Shaping a minibinder against a cupin domain

Our target was a cupin type-2 domain-containing protein, from a family known for its small barrel of beta strands. The site was a patch of those strands and their adjoining loops, with a mixture of aromatic, aliphatic and charged side chains.

Here is the target sequence: MIGNEKYNINTDIKFEALQLIDVQQLSNQCQEKWFNQTLCQVNDSVVRLGIIQGEFHWHKHDKEDELFYVISGKLFVEVEGREIELTPNQGFMVPREVLHRTRAPERTVMLMMSGCTVTPVGD

We began from a 69-residue minibinder with three helices and a short tail: SNAEEARKRETIRQLAETRELARRALRRKGGDDESLQWLIEQINEILRAAPGMTADELERAKRELNIGP

Modelled complex:
Amino acid sequence: MIGNEKYNINTDIKFEALQLIDVQQLSNQCQEKWFNQTLCQVNDSVVRLGIIQGEFHWHKHDKEDELFYVISGKLFVEVEGREIELTPNQGFMVPREVLHRTRAPERTVMLMMSGCTVTPVGD
Amino acid sequence: SNAEEARKRETIRQLAETRELARRALRRKGGDDESLQWLIEQINEILRAAPGMTADELERAKRELNIGP
């Protein structure tokens, strides 16, 4: 299996409670075409910053719903034989178990909200 | 161990389910979607290797299919 070695994923929670999250500043400081940073946790969910450009493969999440919310750029989500276009201030929720594919024809900054992805738990 | 084998069986089940969804989606497109073809082949490759993998390795392989939003 071949992963995307250029996709920068940072799973550490970047902001503590009561810290300002400035997405504009974060996106302006990031020069990568591919960036994924967990910003904060709210109850059992996390909010992530995503910066993407290009196309991803089809996939699904077994246990997590995921909301996409576009800050800048344009995201297409292909699902169930149709394609949804998201422009700034638009959101779209893909429930667990639903196969989907995303693409961003231009640099796109977005928030992603989902349940926490747990590592395998020990007994 | 029984616990490790149970984890592997569940991961295999999840991969098989994703593969079936991908096959159905590919049929709806008349076989014309390279990304669905790729996903099916990656799952096939993982499932062929699964007997020699630990539960952690198998779970990691599955997670790596889900790169991106």
């Amino acid at each position: 299996m071949i992963g995307n070695e250029k996709y920068n994923i940072n799973t550490d929670i970047k902001f503590e409670a009561l810290q300002l999250i400035d997405v504009q500043q974060l996106s302006n400081q990031c020069q990568e075409k591919w960036f994924n940073q967990t910003l904060c946790q709210v109850n059992d969910s996390v909010v992530r910053l995503g910066i993407i450009q290009g196309e991803f493969h089809w996939h699904k999440h077994d246990k997590e719903d995921e909301l996409f919310y576009v800050i800048s750029g344009k995201l297409f989500v292909e699902v169930e034989g149709r394609e949804i276009e998201l422009t700034p201030n638009q959101g779209f929720m893909v429930p667990r178990e639903v196969l989907h594919r995303t693409r961003a024809p231009e640099r796109t900054v977005m928030l992603m909200m989902s349940g926490c992805t747990v590592t395998p738990v020990g007994d | 161990s029984n616990a490790e084998e149970a984890r592997k069986r569940e991961t295999i089940r999840q991969l098989a389910e994703t593969r079936e969804l991908a096959r159905r989606a590919l049929r709806r497109k008349g076989g014309d979607d390279e990304s669905l073809q790729w996903l099916i082949e990656q799952i096939n490759e993982i499932l062929r290797a699964a007997p020699g993998m630990t539960a952690d390795e198998l779970e990691r392989a599955k997670r790596e299919l889900n790169i991106g939003p």

Every structure and outcome here is a computational prediction, and nothing was measured in an assay. Each mutant was made from the best design so far and compared with it.

The first mutant combined Asp33Glu, Glu64Phe and Leu65Tyr, and was predicted to weaken binding greatly. The binder's Asp33, in a loop, had hydrogen-bonded to the target's Trp58, while the two helix 3 positions had little or no contact. The mutant could not be placed reliably on the target. A longer acid may have spoiled that bond, though the new rings could also have been responsible. We stayed with the starting design.

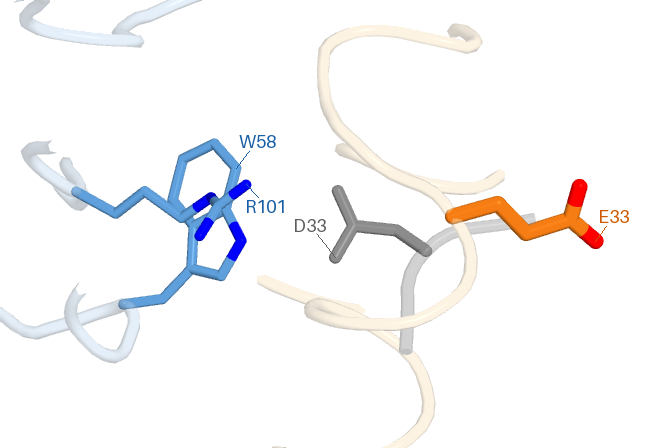
Asp33Glu beside the target's Trp58 and Arg101, with the old side chain in gray, the new one in orange and target residues in blue. These views use one predicted model apiece and draw its polar contacts as dashes; the text goes by what most predictions agree on, which may be fewer bonds.

Next came Ser35Asp, Trp38Tyr and Asn66Tyr, which together were predicted to make binding much weaker. On binder helix 2, Ser35 had hydrogen-bonded to the target's His57 and Trp58 backbone, and Trp38 had rested against His57. The binder's Asn66 had bonded to the backbone of the target's Lys60. With all three replaced, no dependable binding arrangement emerged, and we dropped the mutant.

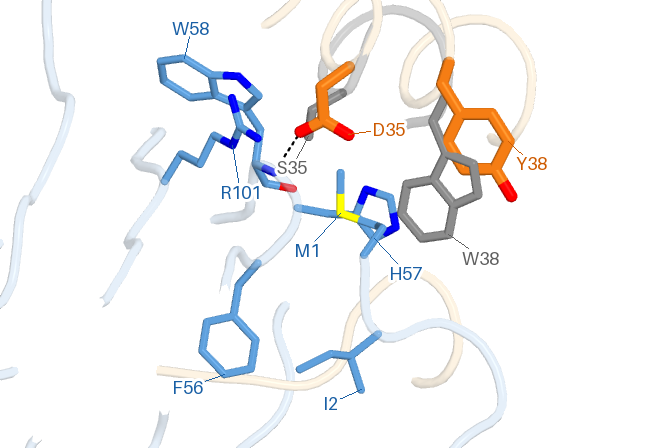
Ser35Asp and Trp38Tyr near the target's Phe56, His57, Trp58 and Arg101.

Ser35Asp and Trp38Tyr returned with Gly68Ala, and predicted binding again fell sharply. The binder's Gly68, in the tail, had only grazed the target, and this mutant's position was also uncertain. The shared pair was the natural suspect, perhaps because a small hydroxyl and a broad ring suited that surface better, but it was never tested alone. Nothing was kept.

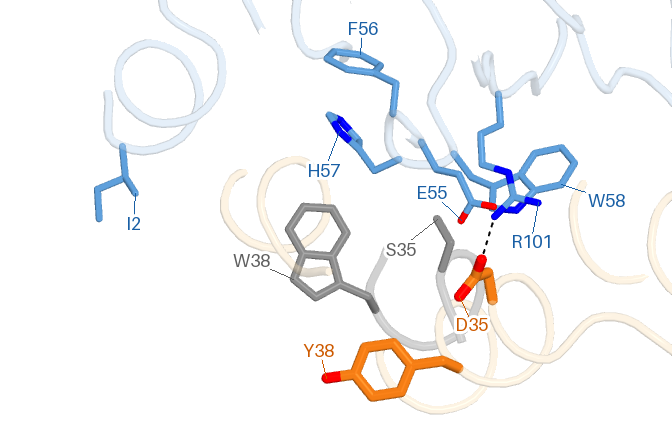
Ser35Asp and Trp38Tyr with the target's Glu55, Phe56, His57, Trp58 and Arg101.

Glu45Asp, on its own, was predicted to weaken binding. This helix 2 residue had made no lasting contact with the target, so the contacts did not explain why the model became unsure of the complex. Aspartate is less comfortable in a helix than glutamate, which is one possible reason. Glu45 stayed.

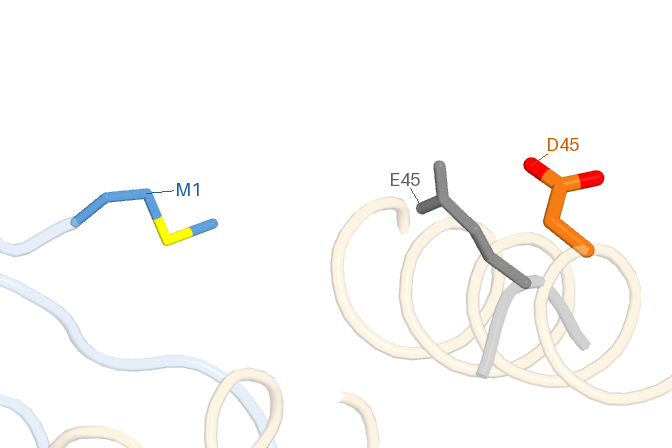
Glu45Asp and the target's Met1.

Ala25Tyr was predicted to strengthen binding. The alanine, on binder helix 1, had scarcely reached the target's Leu99, whereas the tyrosine lay against Trp58, Glu80 and Leu99. Nearby, the binder's Arg24 gained a salt bridge to the target's Glu80, although the binder's Asp33 and Pro69 lost some packing. The ring apparently filled space that a methyl group had left open. This became the best design so far.

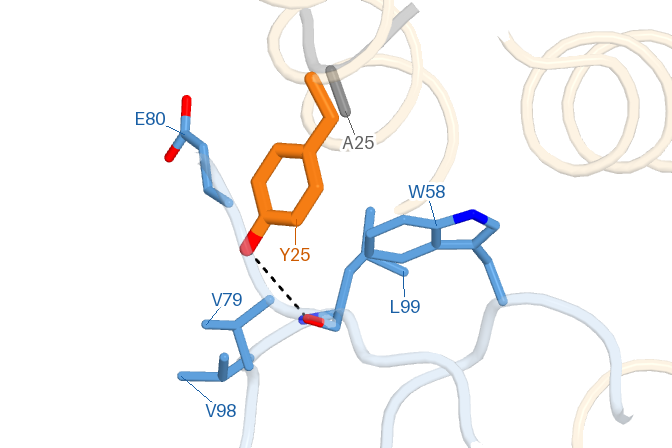
Ala25Tyr among the target's Trp58, Val79, Glu80, Val98 and Leu99.

With Gln14Glu, Asn66Gln and Pro69Phe added, the prediction was for stronger binding again. Glu14, on helix 1, formed a salt bridge with the target's Lys63, despite sitting near the like charge of Asp62. The binder's Asn66 had by then been only brushing the target, but the longer Gln66 hydrogen-bonded to the target's Asp62 and Lys60 backbone.

At the binder's tip, Pro69 had already touched the target's Tyr7, Phe56, Phe68 and Met110. Phenylalanine gave up Phe68 and a backbone bond to His59, but also reached Trp34, Phe35, Asn36 and Ile52, a largely hydrophobic pocket well suited to a ring. The binder's Gly68 gained a backbone bond to the target's Asn36. We could not divide the credit, and all three mutations went forward.

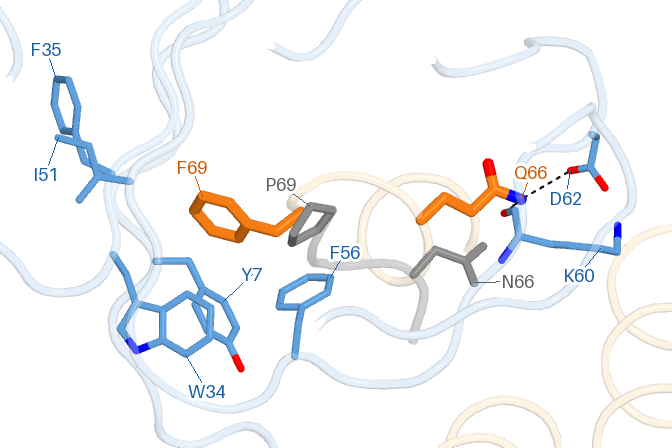
Pro69Phe and Asn66Gln with the target's Tyr7, Trp34, Phe35, Phe56, Lys60 and Asp62.

Glu5Arg left predicted binding essentially unchanged. Neither side chain, near the beginning of helix 1, made steady contact with the target, so the reversed charge had no partner to act on. We did not keep it.

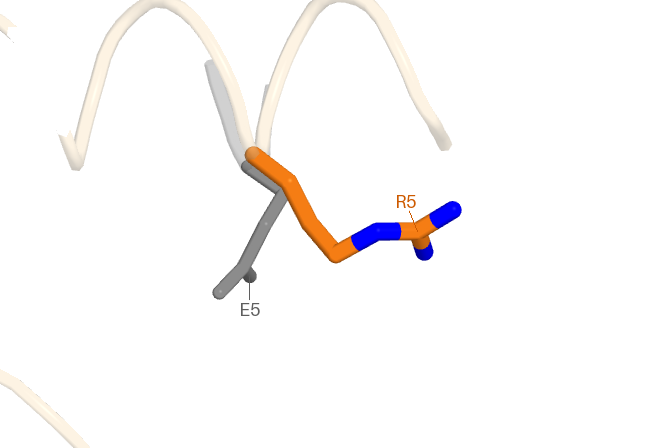
Glu5Arg, with no target residue close enough to be drawn.

The combination of Arg24Tyr, Tyr25Met and Phe69Arg was predicted to weaken binding severely. It removed the binder's Arg24 salt bridge to the target's Glu80, the ring against the target's Trp58 and Leu99, and the ring in the pocket. No trustworthy complex was found. Burying arginine in that greasy pocket would probably be costly, but any of these losses could have mattered, and the mutant was discarded.

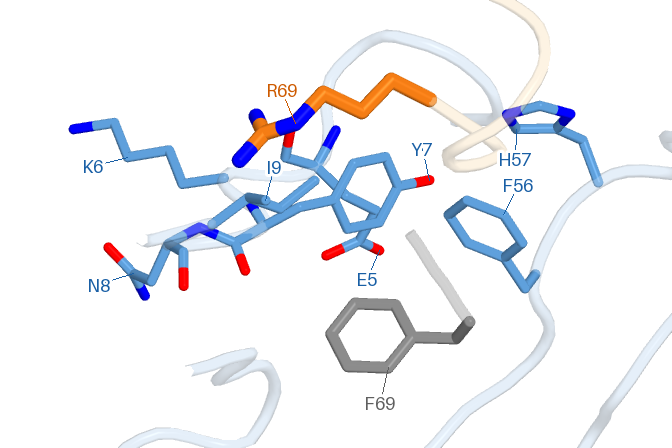
Phe69Arg, laid onto the earlier design's pose, near the target's Tyr7, Ile9, Phe56 and His57.

For Glu14Tyr, Gln66Met and Phe69Val, the prediction was also a large loss of binding, and here we could see the new contacts. Tyr14 hydrogen-bonded to the target's Lys60 but gave up the salt bridge to Lys63. Met66 lay against the target's His59 and Lys60 without glutamine's hydrogen bonds. Val69 sat much as proline had, no longer reaching the target's Trp34, Phe35, Asn36 or Ile52. Hydrophobic contact alone apparently could not replace the polar bonds and the larger ring, and we moved on without these mutations.

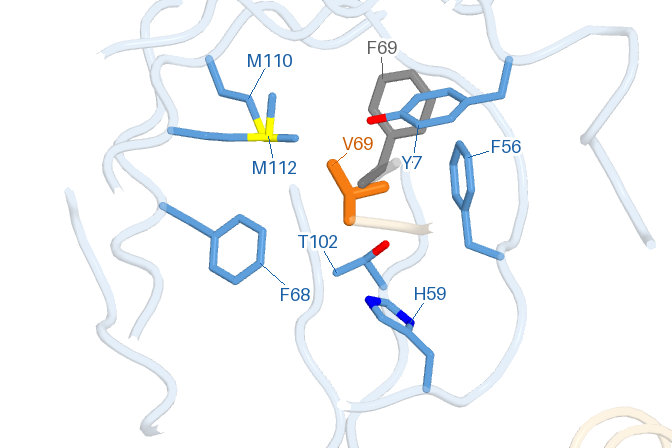
Phe69Val among the target's Tyr7, Phe56, His59, Phe68, Thr102 and Met110.

Then came Tyr25Ala, Gln66Asn and Ile67Leu, which were predicted to weaken binding. Alanine lost the packing against the target's Trp58 and Glu80, and asparagine kept the bond to the Lys60 backbone but lost the one to Asp62. In the binder's tail, leucine touched the target's Ile9 as isoleucine had. That made the two shortened side chains the likelier cause, and the best design so far stood.

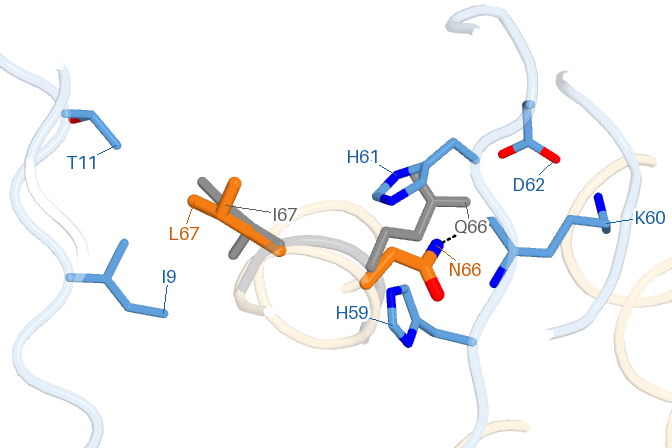
Gln66Asn and Ile67Leu beside the target's Ile9, His59, Lys60, His61 and Asp62.

Leu36Phe, Lys62Ile and Phe69Val brought a steep drop in predicted binding. On binder helix 2, Leu36 had leaned on the target's Trp58, and on helix 3, Lys62 had formed a salt bridge with the target's Asp62. Isoleucine could not supply that charge, and valine again offered the pocket less bulk. The model could not settle on a complex, so these explanations remained inferences. We set the mutant aside.

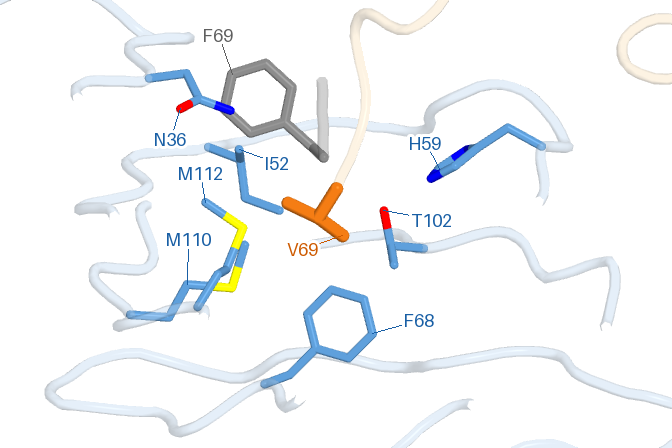
Phe69Val with the target's Asn36, Ile52, His59, Phe68, Thr102 and Met110.

On helix 1, Glu10Pro, Glu17Arg and Ala22Leu were together predicted to weaken binding substantially. The binder's Glu10 and Ala22 had only skimmed the target's Lys63 and Leu99, respectively. Its Glu17 had sat near the target's Glu97, so arginine might have relieved a repulsion, but no reliable complex was available to show it. Proline may have disrupted the helix, or leucine may have crowded the interface. None was retained.

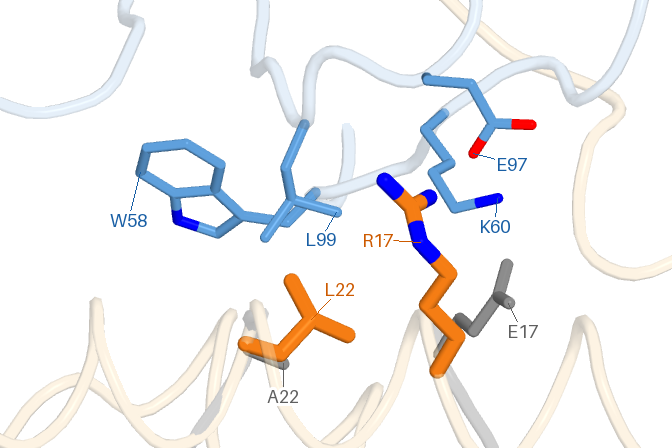
Ala22Leu and Glu17Arg, laid onto the earlier design's pose, near the target's Trp58, Lys60, Glu97 and Leu99.

Much weaker binding was likewise predicted for Leu39Phe, Lys62Glu and Phe69Asp. The binder's Leu39 had been another neighbor of the target's Trp58. Glu62 would face the target's Asp62 with the same charge, and Asp69 would bring an acid to the hydrophobic pocket. Both were plausible penalties, though the mutant's placement was too uncertain to confirm either, and we left it behind.

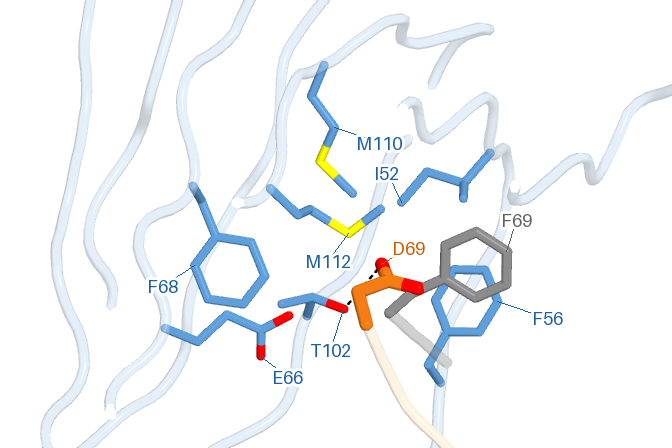
Phe69Asp near the target's Ile52, Phe56, Glu66, Phe68, Thr102 and Met110.

Glu14Gln, Tyr25Ala and Ile67Gln were predicted to weaken binding. Neutral Gln14 still touched the target's Asp62 but had no salt bridge to Lys63. Ala25 again lost the ring's packing, and Gln67 made only glancing contact with the target's Ile9. As in the other mutant that restored alanine, the binder's Asp33 lost its hydrogen bond to the target's Trp58, hinting that Tyr25 helped organize that region. We kept the existing residues.

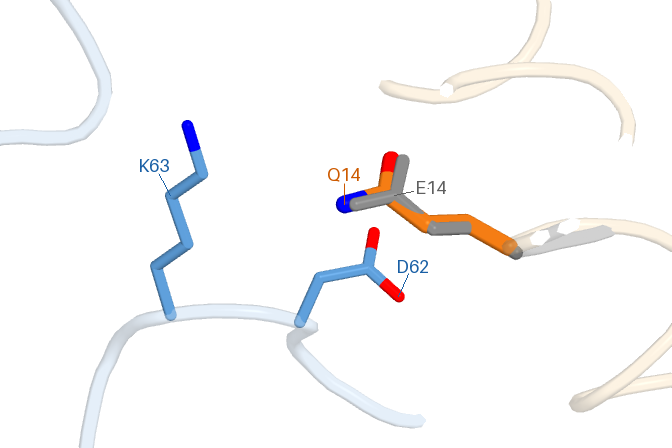
Glu14Gln beside the target's Asp62 and Lys63.

Ile67Leu alone made no appreciable difference to predicted binding. Isoleucine had packed against the target's Ile9, while leucine only brushed Ile9, Thr11 and Phe56. Close packing there seemed to matter little, which supported our suspicion of Tyr25Ala and Gln66Asn in the earlier combination. The mutant was not adopted.

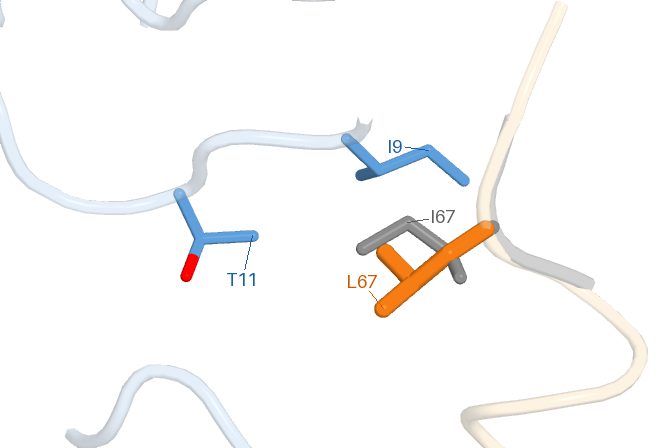
Ile67Leu next to the target's Ile9 and Thr11.

When Glu20Arg and Glu59Leu accompanied Ile67Leu, the mutant was predicted to strengthen binding. The contacts did not explain this. Binder positions 20 and 59, on helices 1 and 3, had no steady target contact before or after, and Leu67 again touched only lightly. Since Ile67Leu alone had been neutral, one or both of the other mutations probably contributed, perhaps by stabilizing the binder or reducing its negative charge. This became the best design so far.

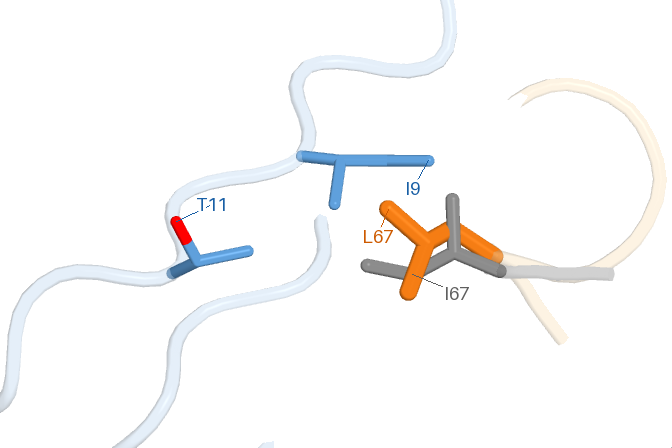
Ile67Leu in this combination, with the target's Ile9 and Thr11.

Gln66Arg, by itself, was predicted to weaken binding dramatically. Arginine still packed against the target's His61 and even found a salt bridge to the target's Glu64, but it lost the hydrogen bonds to Asp62 and the Lys60 backbone. This was our cleanest evidence about the position, and it suggested that a well-placed amide was worth more here than a new charge pair. Gln66 remained.

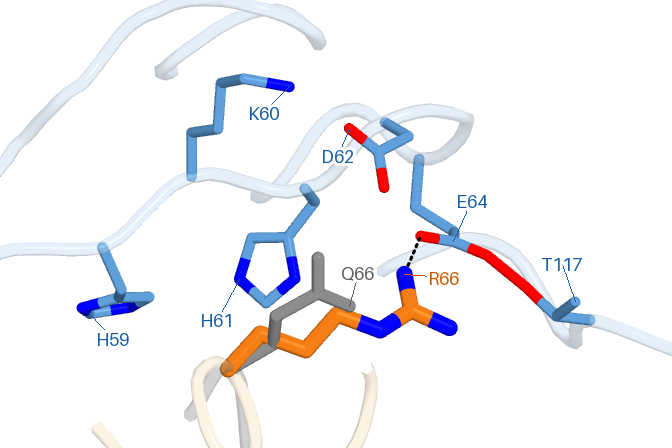
Gln66Arg among the target's His59, Lys60, His61, Asp62, Glu64 and Thr117.

Asp56Gln was predicted to leave binding about where it was. Neither the acid nor the amide, early in binder helix 3, held any contact with the target, and we did not take it forward.

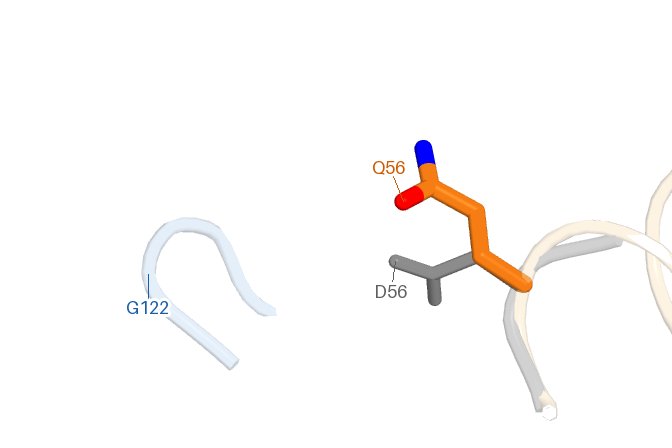
Asp56Gln and the target's Gly122.

With Asp56Asn, predicted binding again hardly moved. Asparagine just grazed the target's Pro120, apparently too lightly to matter, so the binder kept Asp56.

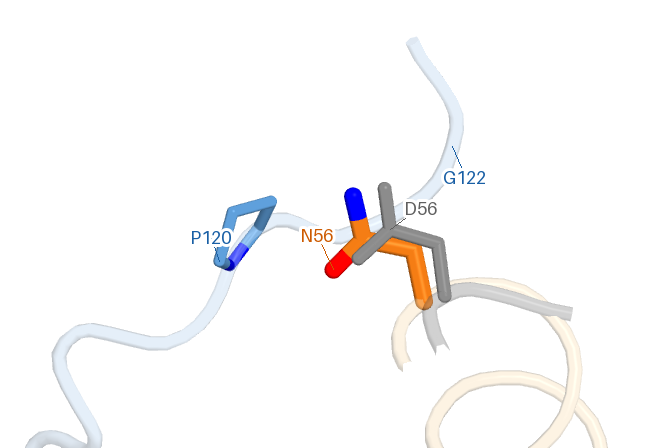
Asp56Asn near the target's Pro120 and Gly122.

The best design overall therefore carried Gln14Glu, Glu20Arg, Ala25Tyr, Glu59Leu, Asn66Gln, Ile67Leu and Pro69Phe. It was predicted to bind far more strongly than the starting design, with a confidently modelled interface.

Here is its sequence: SNAEEARKRETIRELAETRRLARRYLRRKGGDDESLQWLIEQINEILRAAPGMTADELLRAKRELQLGF

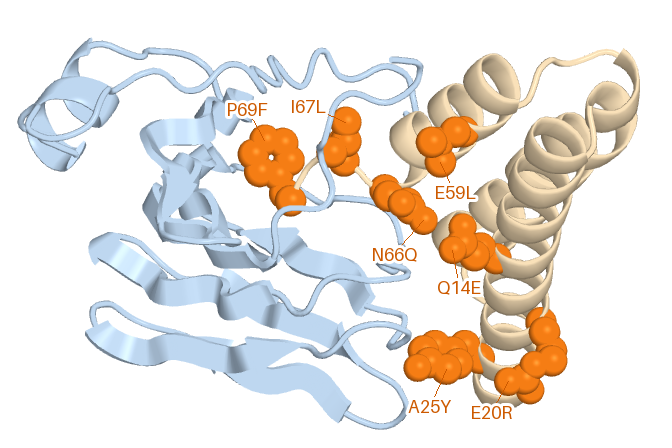
The whole final complex, with the target in pale blue, the binder in pale orange and side chains that differ from the start as orange spheres.

So what did this target want? The predictions favored a tyrosine at binder position 25, against the target's Trp58, Glu80 and Leu99, and a glutamine at binder position 66, bonding to the target's Asp62 and Lys60 backbone. Single mutations supported both. They also favored phenylalanine at the binder's tip, in the pocket lined by the target's Tyr7, Trp34, Phe35, Ile52, Phe56 and Met110, although that position was only ever changed alongside others.

Around these anchors, the favored design held the target's His57 and Trp58 with small polar groups at binder positions 33 and 35 and hydrophobic side chains at 36, 38 and 39. It also matched charges. The binder's Glu10 and Glu14 met the target's Lys63, its Arg24 and Arg28 met Glu80, its Lys29 met Glu78, and its Lys62 met Asp62.

The predictions argued against arginine at binder position 66 and aspartate at 45. Less directly, they disfavored shrinking Tyr25, putting a small or charged residue at 69, removing the positive charge at 62, pairing Ser35Asp with Trp38Tyr, and placing proline within helix 1. Binder positions 5 and 56 tolerated the substitutions tried, and 67 accepted either isoleucine or leucine. Arg20 and Leu59 were favored in combination, for reasons the interface did not reveal.